# Shaping a minibinder for a Rickettsia nuclease-family protein

A lone tryptophan sits among the leucines and methionines of one helix in the target, a PD-(D/E)XK nuclease transposase family protein from Rickettsia. The starting design, a 65-residue minibinder, lays its first helix against that tryptophan, pairs its second strand with a target strand, and rests its second helix on another target helix.

Target sequence: MQNGYAGAFLSRVQFYSCIAFSSQLKRGKEYADLAPVVMVVITAGFQALPEEKECISYHQTINVGNGKHQLKCLSYVFVELDKFTKEADKLESLEDDWLYMMTKFDRANNIQKMK

Starting binder: MSLAEEVLRESLRLAAEKIKSGAKSAVIAGKLPKDLPVVIIYSSPDDDEDIEERVRRAVEAVNRQ

Folding the sequences together gives this model.
Amino acid sequence: MQNGYAGAFLSRVQFYSCIAFSSQLKRGKEYADLAPVVMVVITAGFQALPEEKECISYHQTINVGNGKHQLKCLSYVFVELDKFTKEADKLESLEDDWLYMMTKFDRANNIQKMK
Amino acid sequence: MSLAEEVLRESLRLAAEKIKSGAKSAVIAGKLPKDLPVVIIYSSPDDDEDIEERVRRAVEAVNRQ
């Protein structure tokens, strides 16, 4: 079982999502007022989801028996920059354009730090 | 579905701006299209306890709206 480095990161992500969701319930608020929270997790330099092949993955709470998504309060989108490998001439969408830019700037930032 | 794609598009734009400016990490919380609360985390650090505090602060600012 993966309880090491990536597991600790994933636990922190879920913890942060709980903070974001539960902090909505303040004085004068009702449970019906709680809005669903989306966590967008962008990573570089480590493997957050070792079993995922795709750069972008969506994580939701579903009924495992029928696939229905009725528990909508917490959802996650992982964007793993290390898994984005398209070259500039292969970009097909606006999302590809932004991913390409982020990957190039992240790499450039790391190179500039090294002497 | 369609909402997730809209959230992703705006999230990538905001994160790209932070990375372009040289940020090593970022926590961005806000309301995206349709007033959906979104928390964006850009991180590579392993033991960055600052992310938790930054999440709390960012979420608190959004909740004041």
């Amino acid at each position: 079982m993966q309880n090491g480095y990536a597991g600790a990161f994933l636990s922190r992500v879920q913890f942060y999502s709980c903070i974001a969701f539960s902090s909505q319930l303040k004085r004068g608020k009702e449970y019906a007022d709680l809005a669903p929270v989306v966590m967008v997790v962008i990573t570089a330099g480590f493997q957050a989801l070792p079993e995922e092949k795709e750069c972008i993955s969506y994580h939701q709470t579903i009924n495992v028996g029928n696939g229905k998504h009725q528990l909508k309060c917490l959802s996650y989108v992982f964007v793993e920059l290390d898994k984005f490998t398209k070259e500039a001439d292969k970009l097909e969408s606006l999302e590809d354009d932004w991913l390409y830019m982020m990957t190039k700037f992240d790499r450039a930032n790391n190179i500039q730090k090294m002497k | 579905m369609s909402l997730a794609e809209e959230v992703l598009r705006e999230s990538l734009r905001l994160a790209a701006e932070k990375i372009k400016s040289g940020a090593k990490s970022a926590v961005i919380a806000g309301k995206l299209p349709k007033d959906l609360p979104v928390v964006i985390i850009y991180s590579s650090p392993d033991d960055d306890e600052d992310i938790e505090e930054r999440v709390r602060r960012a979420v608190e600012a959004v909740n004041r709206q």

All structures and binding outcomes here are computed predictions, with nothing measured in an experiment. Each variant mutates the binder and is compared with the baseline, the best design so far.

## The paired strand and first helix

Q: True or false: the S43E variant binds less tightly than the starting design.

A: True, it is predicted to bind less tightly. On the binder's second strand, S43 shares a backbone hydrogen bond with target I42. Glutamate keeps it and adds a backbone bond to target A44, contact with F9 and a salt bridge to R12. Binder N63 loses its bond to the backbone of target S23, but the contacts do not clearly explain the decline.

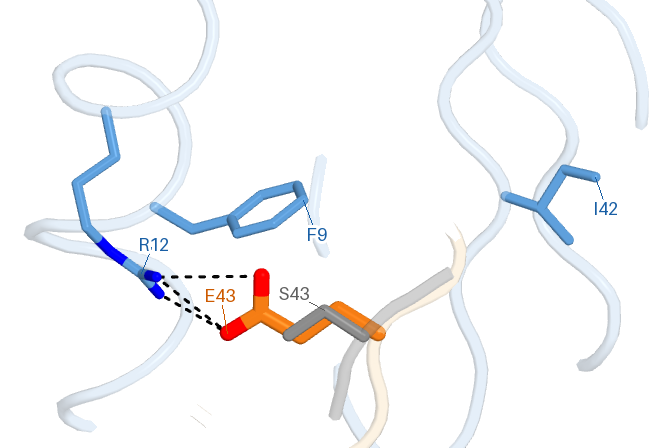
S43E beside target F9, R12 and I42, with the old side chain gray, the new one orange and target residues blue. These views use one predicted model apiece and draw its polar contacts as dashes; only those that persist from model to model count as bonds in the text.

Q: Would L12T hurt the binder's grip?

A: Yes, it is expected to weaken binding. From the first helix, L12 nestles among target V79, E95, W98, L99 and M102, whereas threonine reaches only W98 and M102. The smaller, polar side chain probably underfills this mostly hydrophobic pocket.

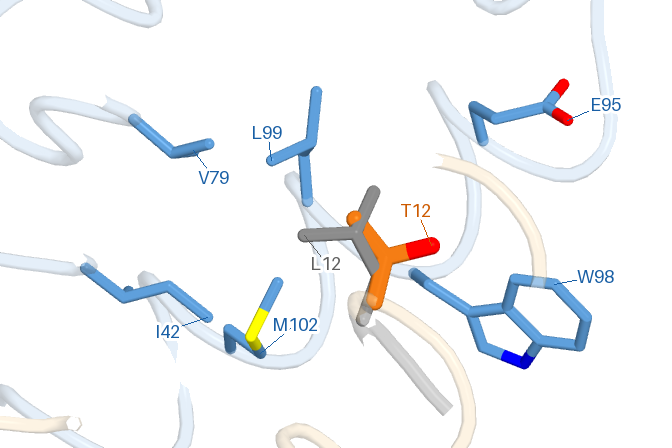
L12T with target V79, E95, W98, L99 and M102.

## The loops and neighboring positions

Q: Do S11P, K20R and D47W together cost any binding?

A: No, predicted binding holds, and the baseline stays. In the first helix, P11 touches target V40 as serine did, and R20 adds target M101 to F105. In a loop, W47 reaches target Y5, F9, R12 and Y16, where aspartate had no stable partner. Binder L12, however, loses target L99 and M102. Proline may disturb the helix and offset gains elsewhere.

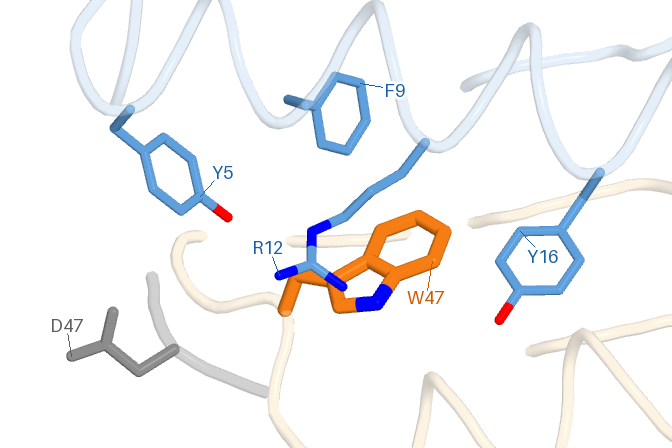
D47W with target Y5, F9, R12 and Y16, the old binder overlaid on the new pose.

Q: Is D47S an upgrade over the baseline?

A: Yes, it is a predicted upgrade and becomes the baseline. Neither residue makes lasting contact with the target. Elsewhere, binder R9 shifts from target L94 to W98, and binder I41 gains target M39. The benefit seems indirect, perhaps arising from the loop's shape or lost negative charge.

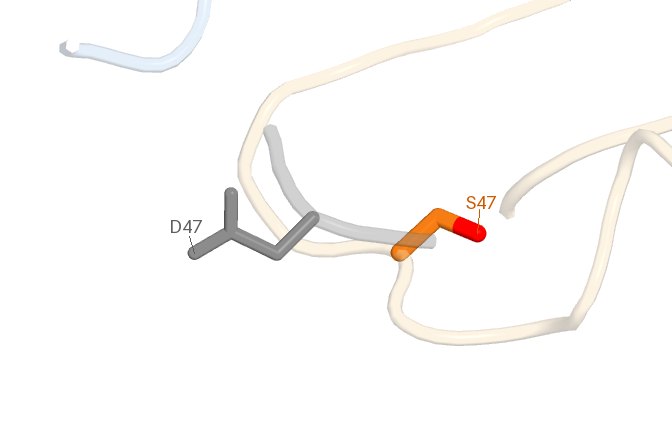
D47S, the old binder overlaid on the new pose, with no target residue near enough to draw.

Q: Would ordering A23L, Y42V and D46T together give me a better binder?

A: No, the prediction is a far worse binder. On the strand, V42 still touches target I42 but lacks tyrosine's hydrogen bond to target D106. In the loops, position 23 loses its backbone bond to target N109, and position 46 its faint contact with target N110. Pairing between binder P37 and target V38 also goes. No single mutation can be blamed.

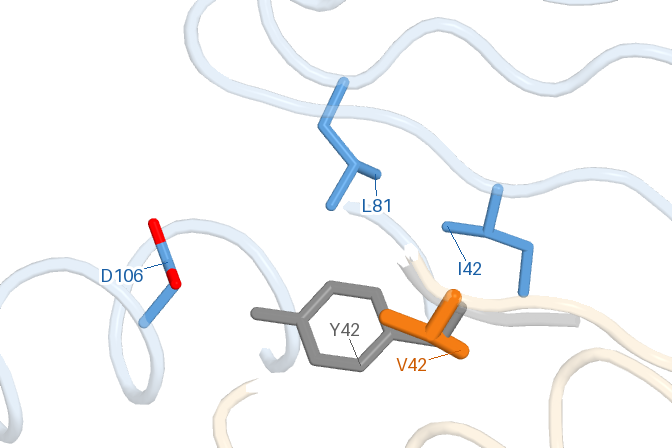
Y42V with target I42, L81 and D106.

## Charged positions on the helices and strand

Q: Would the binder bind better or worse after R9T, K24P and R56F?

A: Worse, according to the prediction. In the first helix, T9 trades arginine's salt bridge with target E95 for a hydrogen bond and touches L94 instead of W98. Loop position 24 stops grazing target N109 and Q112, and its neighbor A23 loses a backbone bond to N109. On the second helix, F56 meets target I19 as arginine did. The weakened polar contacts may matter, but their effects cannot be separated.

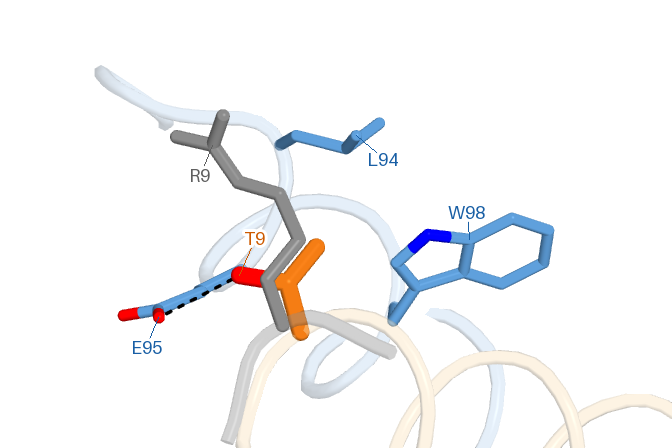
R9T with target L94, E95 and W98.

Q: True or false: K20E binds less tightly than the baseline.

A: True, modelled binding is weaker. Both side chains lie against target M101 and F105 from the first helix, so the contacts do not explain why this charge reversal is costly here.

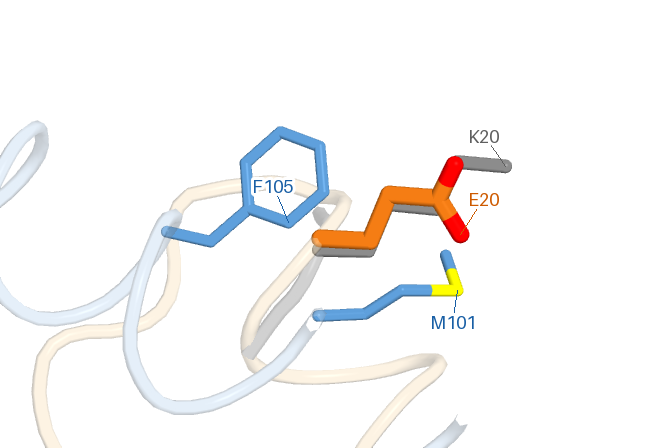
K20E with target M101 and F105.

Q: Would S43E hurt the grip of the baseline that carries D47S?

A: No, it is predicted to improve it, and the mutation is kept. Serine here already touches target F9 and pairs with I42 and A44. Glutamate preserves those contacts, giving up a hydrogen bond to target Y5 for a salt bridge to R12. Only D47S distinguishes this from the earlier S43E variant, so the glutamate may pay off only once the nearby aspartate is gone.

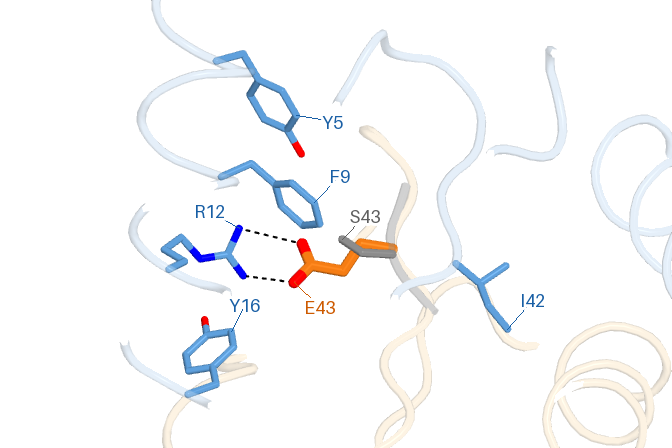
S43E with target Y5, F9, R12, Y16 and I42.

Q: Does E43D cost us anything in binding?

A: Yes, computed binding drops. Aspartate keeps the salt bridge to target R12 and gains a hydrogen bond to Y5, but loses the backbone bond to A44. Being shorter, it may struggle to reach the arginine while the strands stay fully paired.

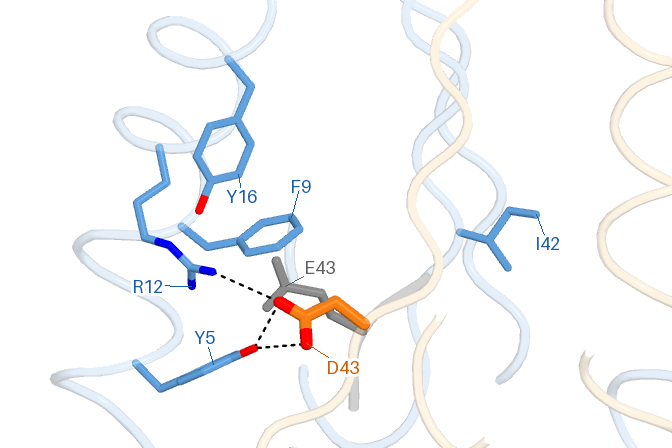
E43D with target Y5, F9, R12, Y16 and I42.

## The loop after the paired strand, and beyond

Q: Is the combination of K20E, K31R and P45A an upgrade?

A: No, it is a predicted sideways move and is not kept. Binder position 20 stays against target F105, and position 31, on the first strand, has no stable target contact either way. Unlike proline, loop residue A45 has a backbone NH to donate, and it bonds to target A44 while keeping G45 and losing F46. Why K20E's earlier penalty is not apparent is unclear.

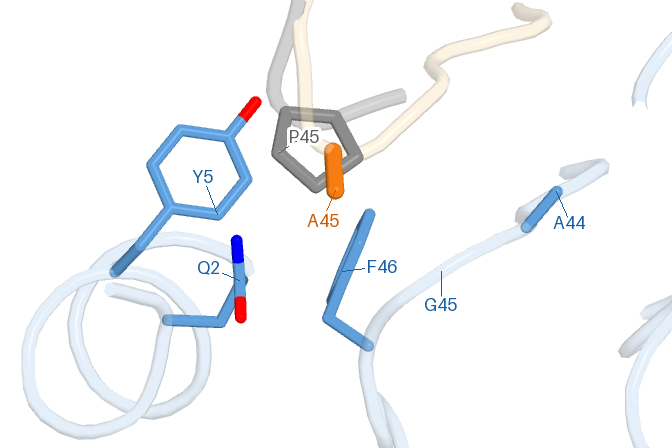
P45A with target Q2, Y5, A44, G45 and F46.

Q: Would ordering P45A alone give me a better binder?

A: No, an equivalent one is expected, so the baseline stands. Alanine again gains the backbone bond to target A44 and gives up proline's contact with F46. These changes plausibly cancel.

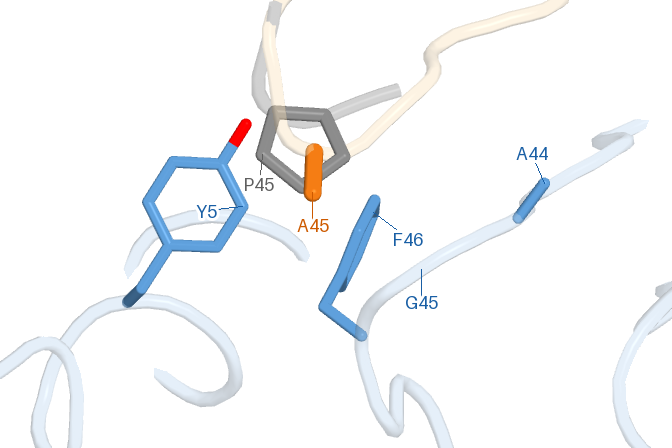
P45A with target Y5, A44, G45 and F46.

Q: Would binding be better or worse after R9L, L36T and P45A?

A: Better, as modelled, and all three join the baseline. L9 lies against target L94 and E95 without arginine's salt bridge. On the strand, T36 only brushes target P36 and V38, where leucine was well seated, and A45 bonds to target A44 as in the previous variant. Binder L3, A4 and E5 gain target P36, V77 and Y58, respectively, suggesting that the first helix settles closer, though the same contacts arose in the weaker variant containing R9T. Since P45A alone is neutral, R9L, L36T or the combination probably brings the gain.

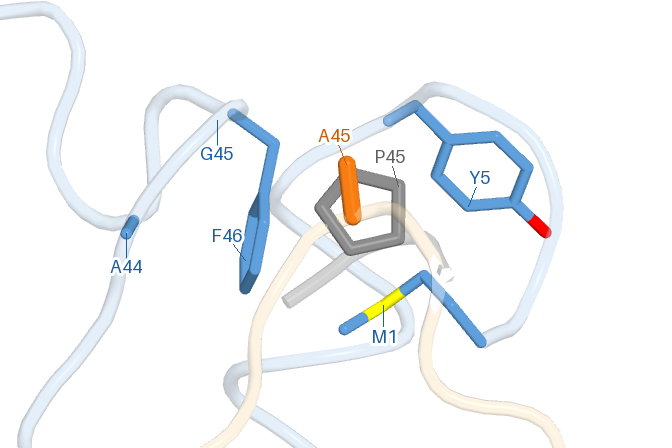
P45A with target M1, Y5, A44, G45 and F46.

## Side chains along the first helix and strand

Q: True or false: V7I binds less tightly than the baseline.

A: False; predicted binding is roughly equal, and valine stays. Either residue touches target V38. Binder L3 and A4 lose their target contacts with little apparent cost.

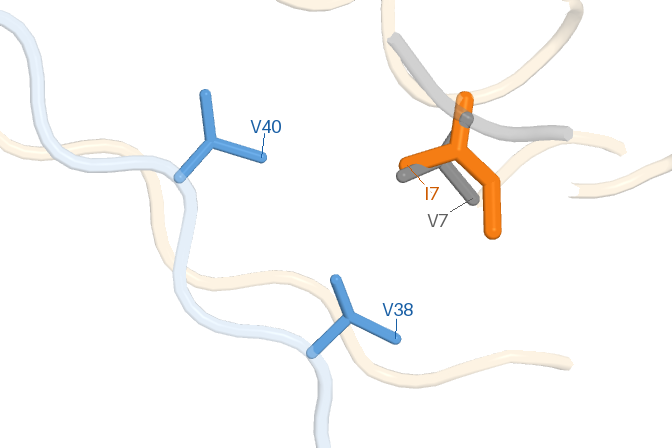
V7I with target V38 and V40.

Q: Would E43R loosen the binder's hold?

A: Yes, weaker binding is predicted. Arginine keeps the strand pairing and contact with target F9 and F46, and adds a hydrogen bond to Y5. However, it puts a positive charge beside target R12, so repulsion probably replaces the salt bridge's attraction.

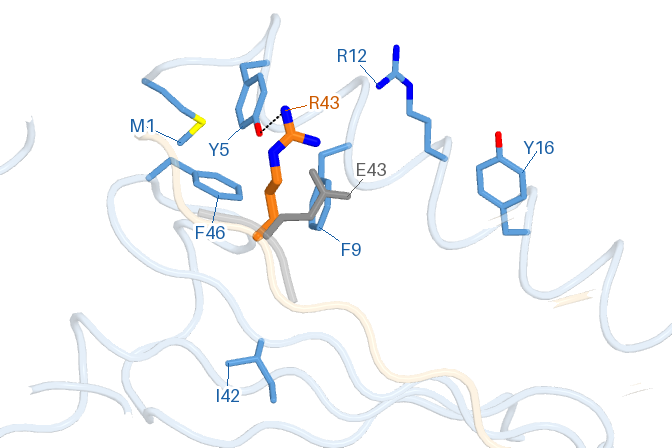
E43R with target Y5, F9, R12, I42 and F46.

Q: Does I19L cost any binding?

A: No, computed binding holds, though the baseline keeps isoleucine. Both isomers fit against target M102, F105 and D106 and retain a backbone bond to N109, suggesting that this patch accepts either branching pattern.

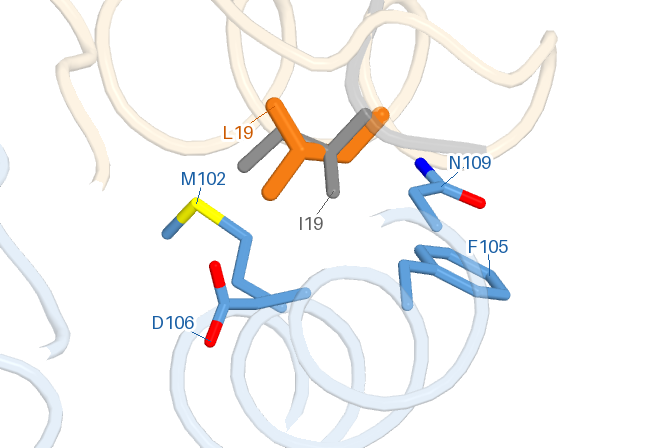
I19L with target M102, F105, D106 and N109.

Q: Is R13H an upgrade for binding?

A: No, it is modelled as a sideways move, and arginine stays. Histidine leans on target W98 just as arginine does, so this contact seems not to need a full positive charge.

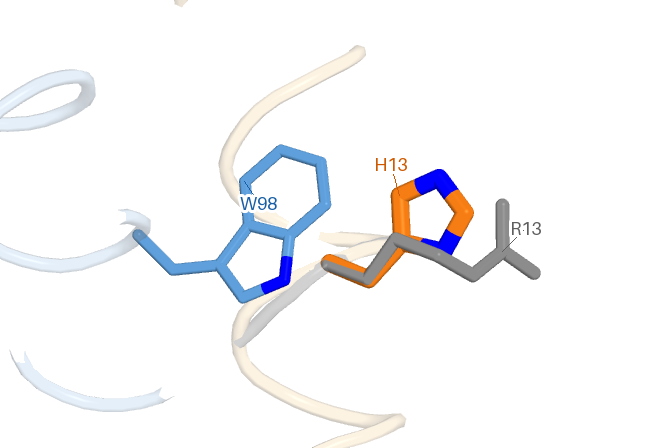
R13H with target W98.

Q: Would ordering E43D on the present baseline give me a better binder?

A: No, a far worse one is predicted. This time aspartate keeps the backbone bond to target A44 but loses the R12 salt bridge and F46 contact, while again bonding to Y5. In neither baseline does it hold target R12 and A44 together, which suggests that glutamate's extra length matters.

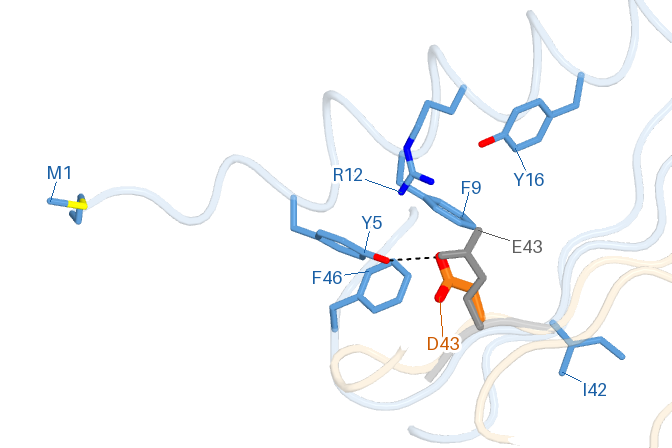
E43D with target Y5, F9, R12, I42 and F46.

## The whole interface

The best design carries R9L, L36T, S43E, P45A and D47S, and is predicted to bind far better than the start.

Final binder: MSLAEEVLLESLRLAAEKIKSGAKSAVIAGKLPKDTPVVIIYESADSDEDIEERVRRAVEAVNRQ

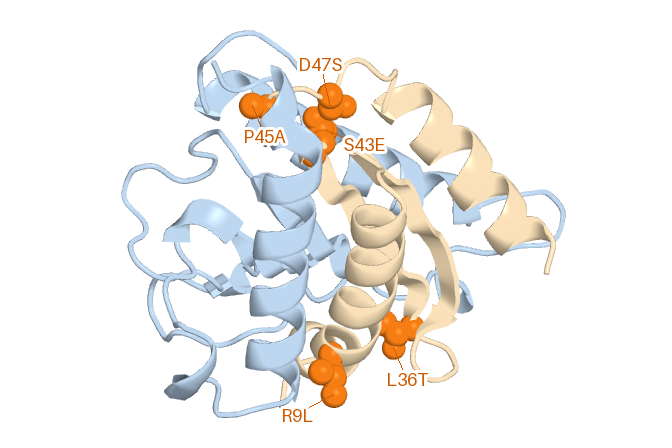
The final complex, with the target pale blue, the binder pale orange and side chains that differ from the start as orange spheres.

The predictions favor a binder strand paired along target V38, V40, I42 and A44, with glutamate at binder position 43 reaching target R12, alongside serine rather than aspartate at 47. They also favor leucine at binder position 12, filling the pocket beside target W98. The best design keeps binder Y42 bonded to target D106 and its second helix over target Y16, though neither feature is tested alone. Binder position 7 accepts valine or isoleucine, 13 arginine or histidine, 19 isoleucine or leucine, and 45 proline or alanine. The predictions discourage threonine at 12 and aspartate or arginine at 43, and, less consistently, glutamate at 20.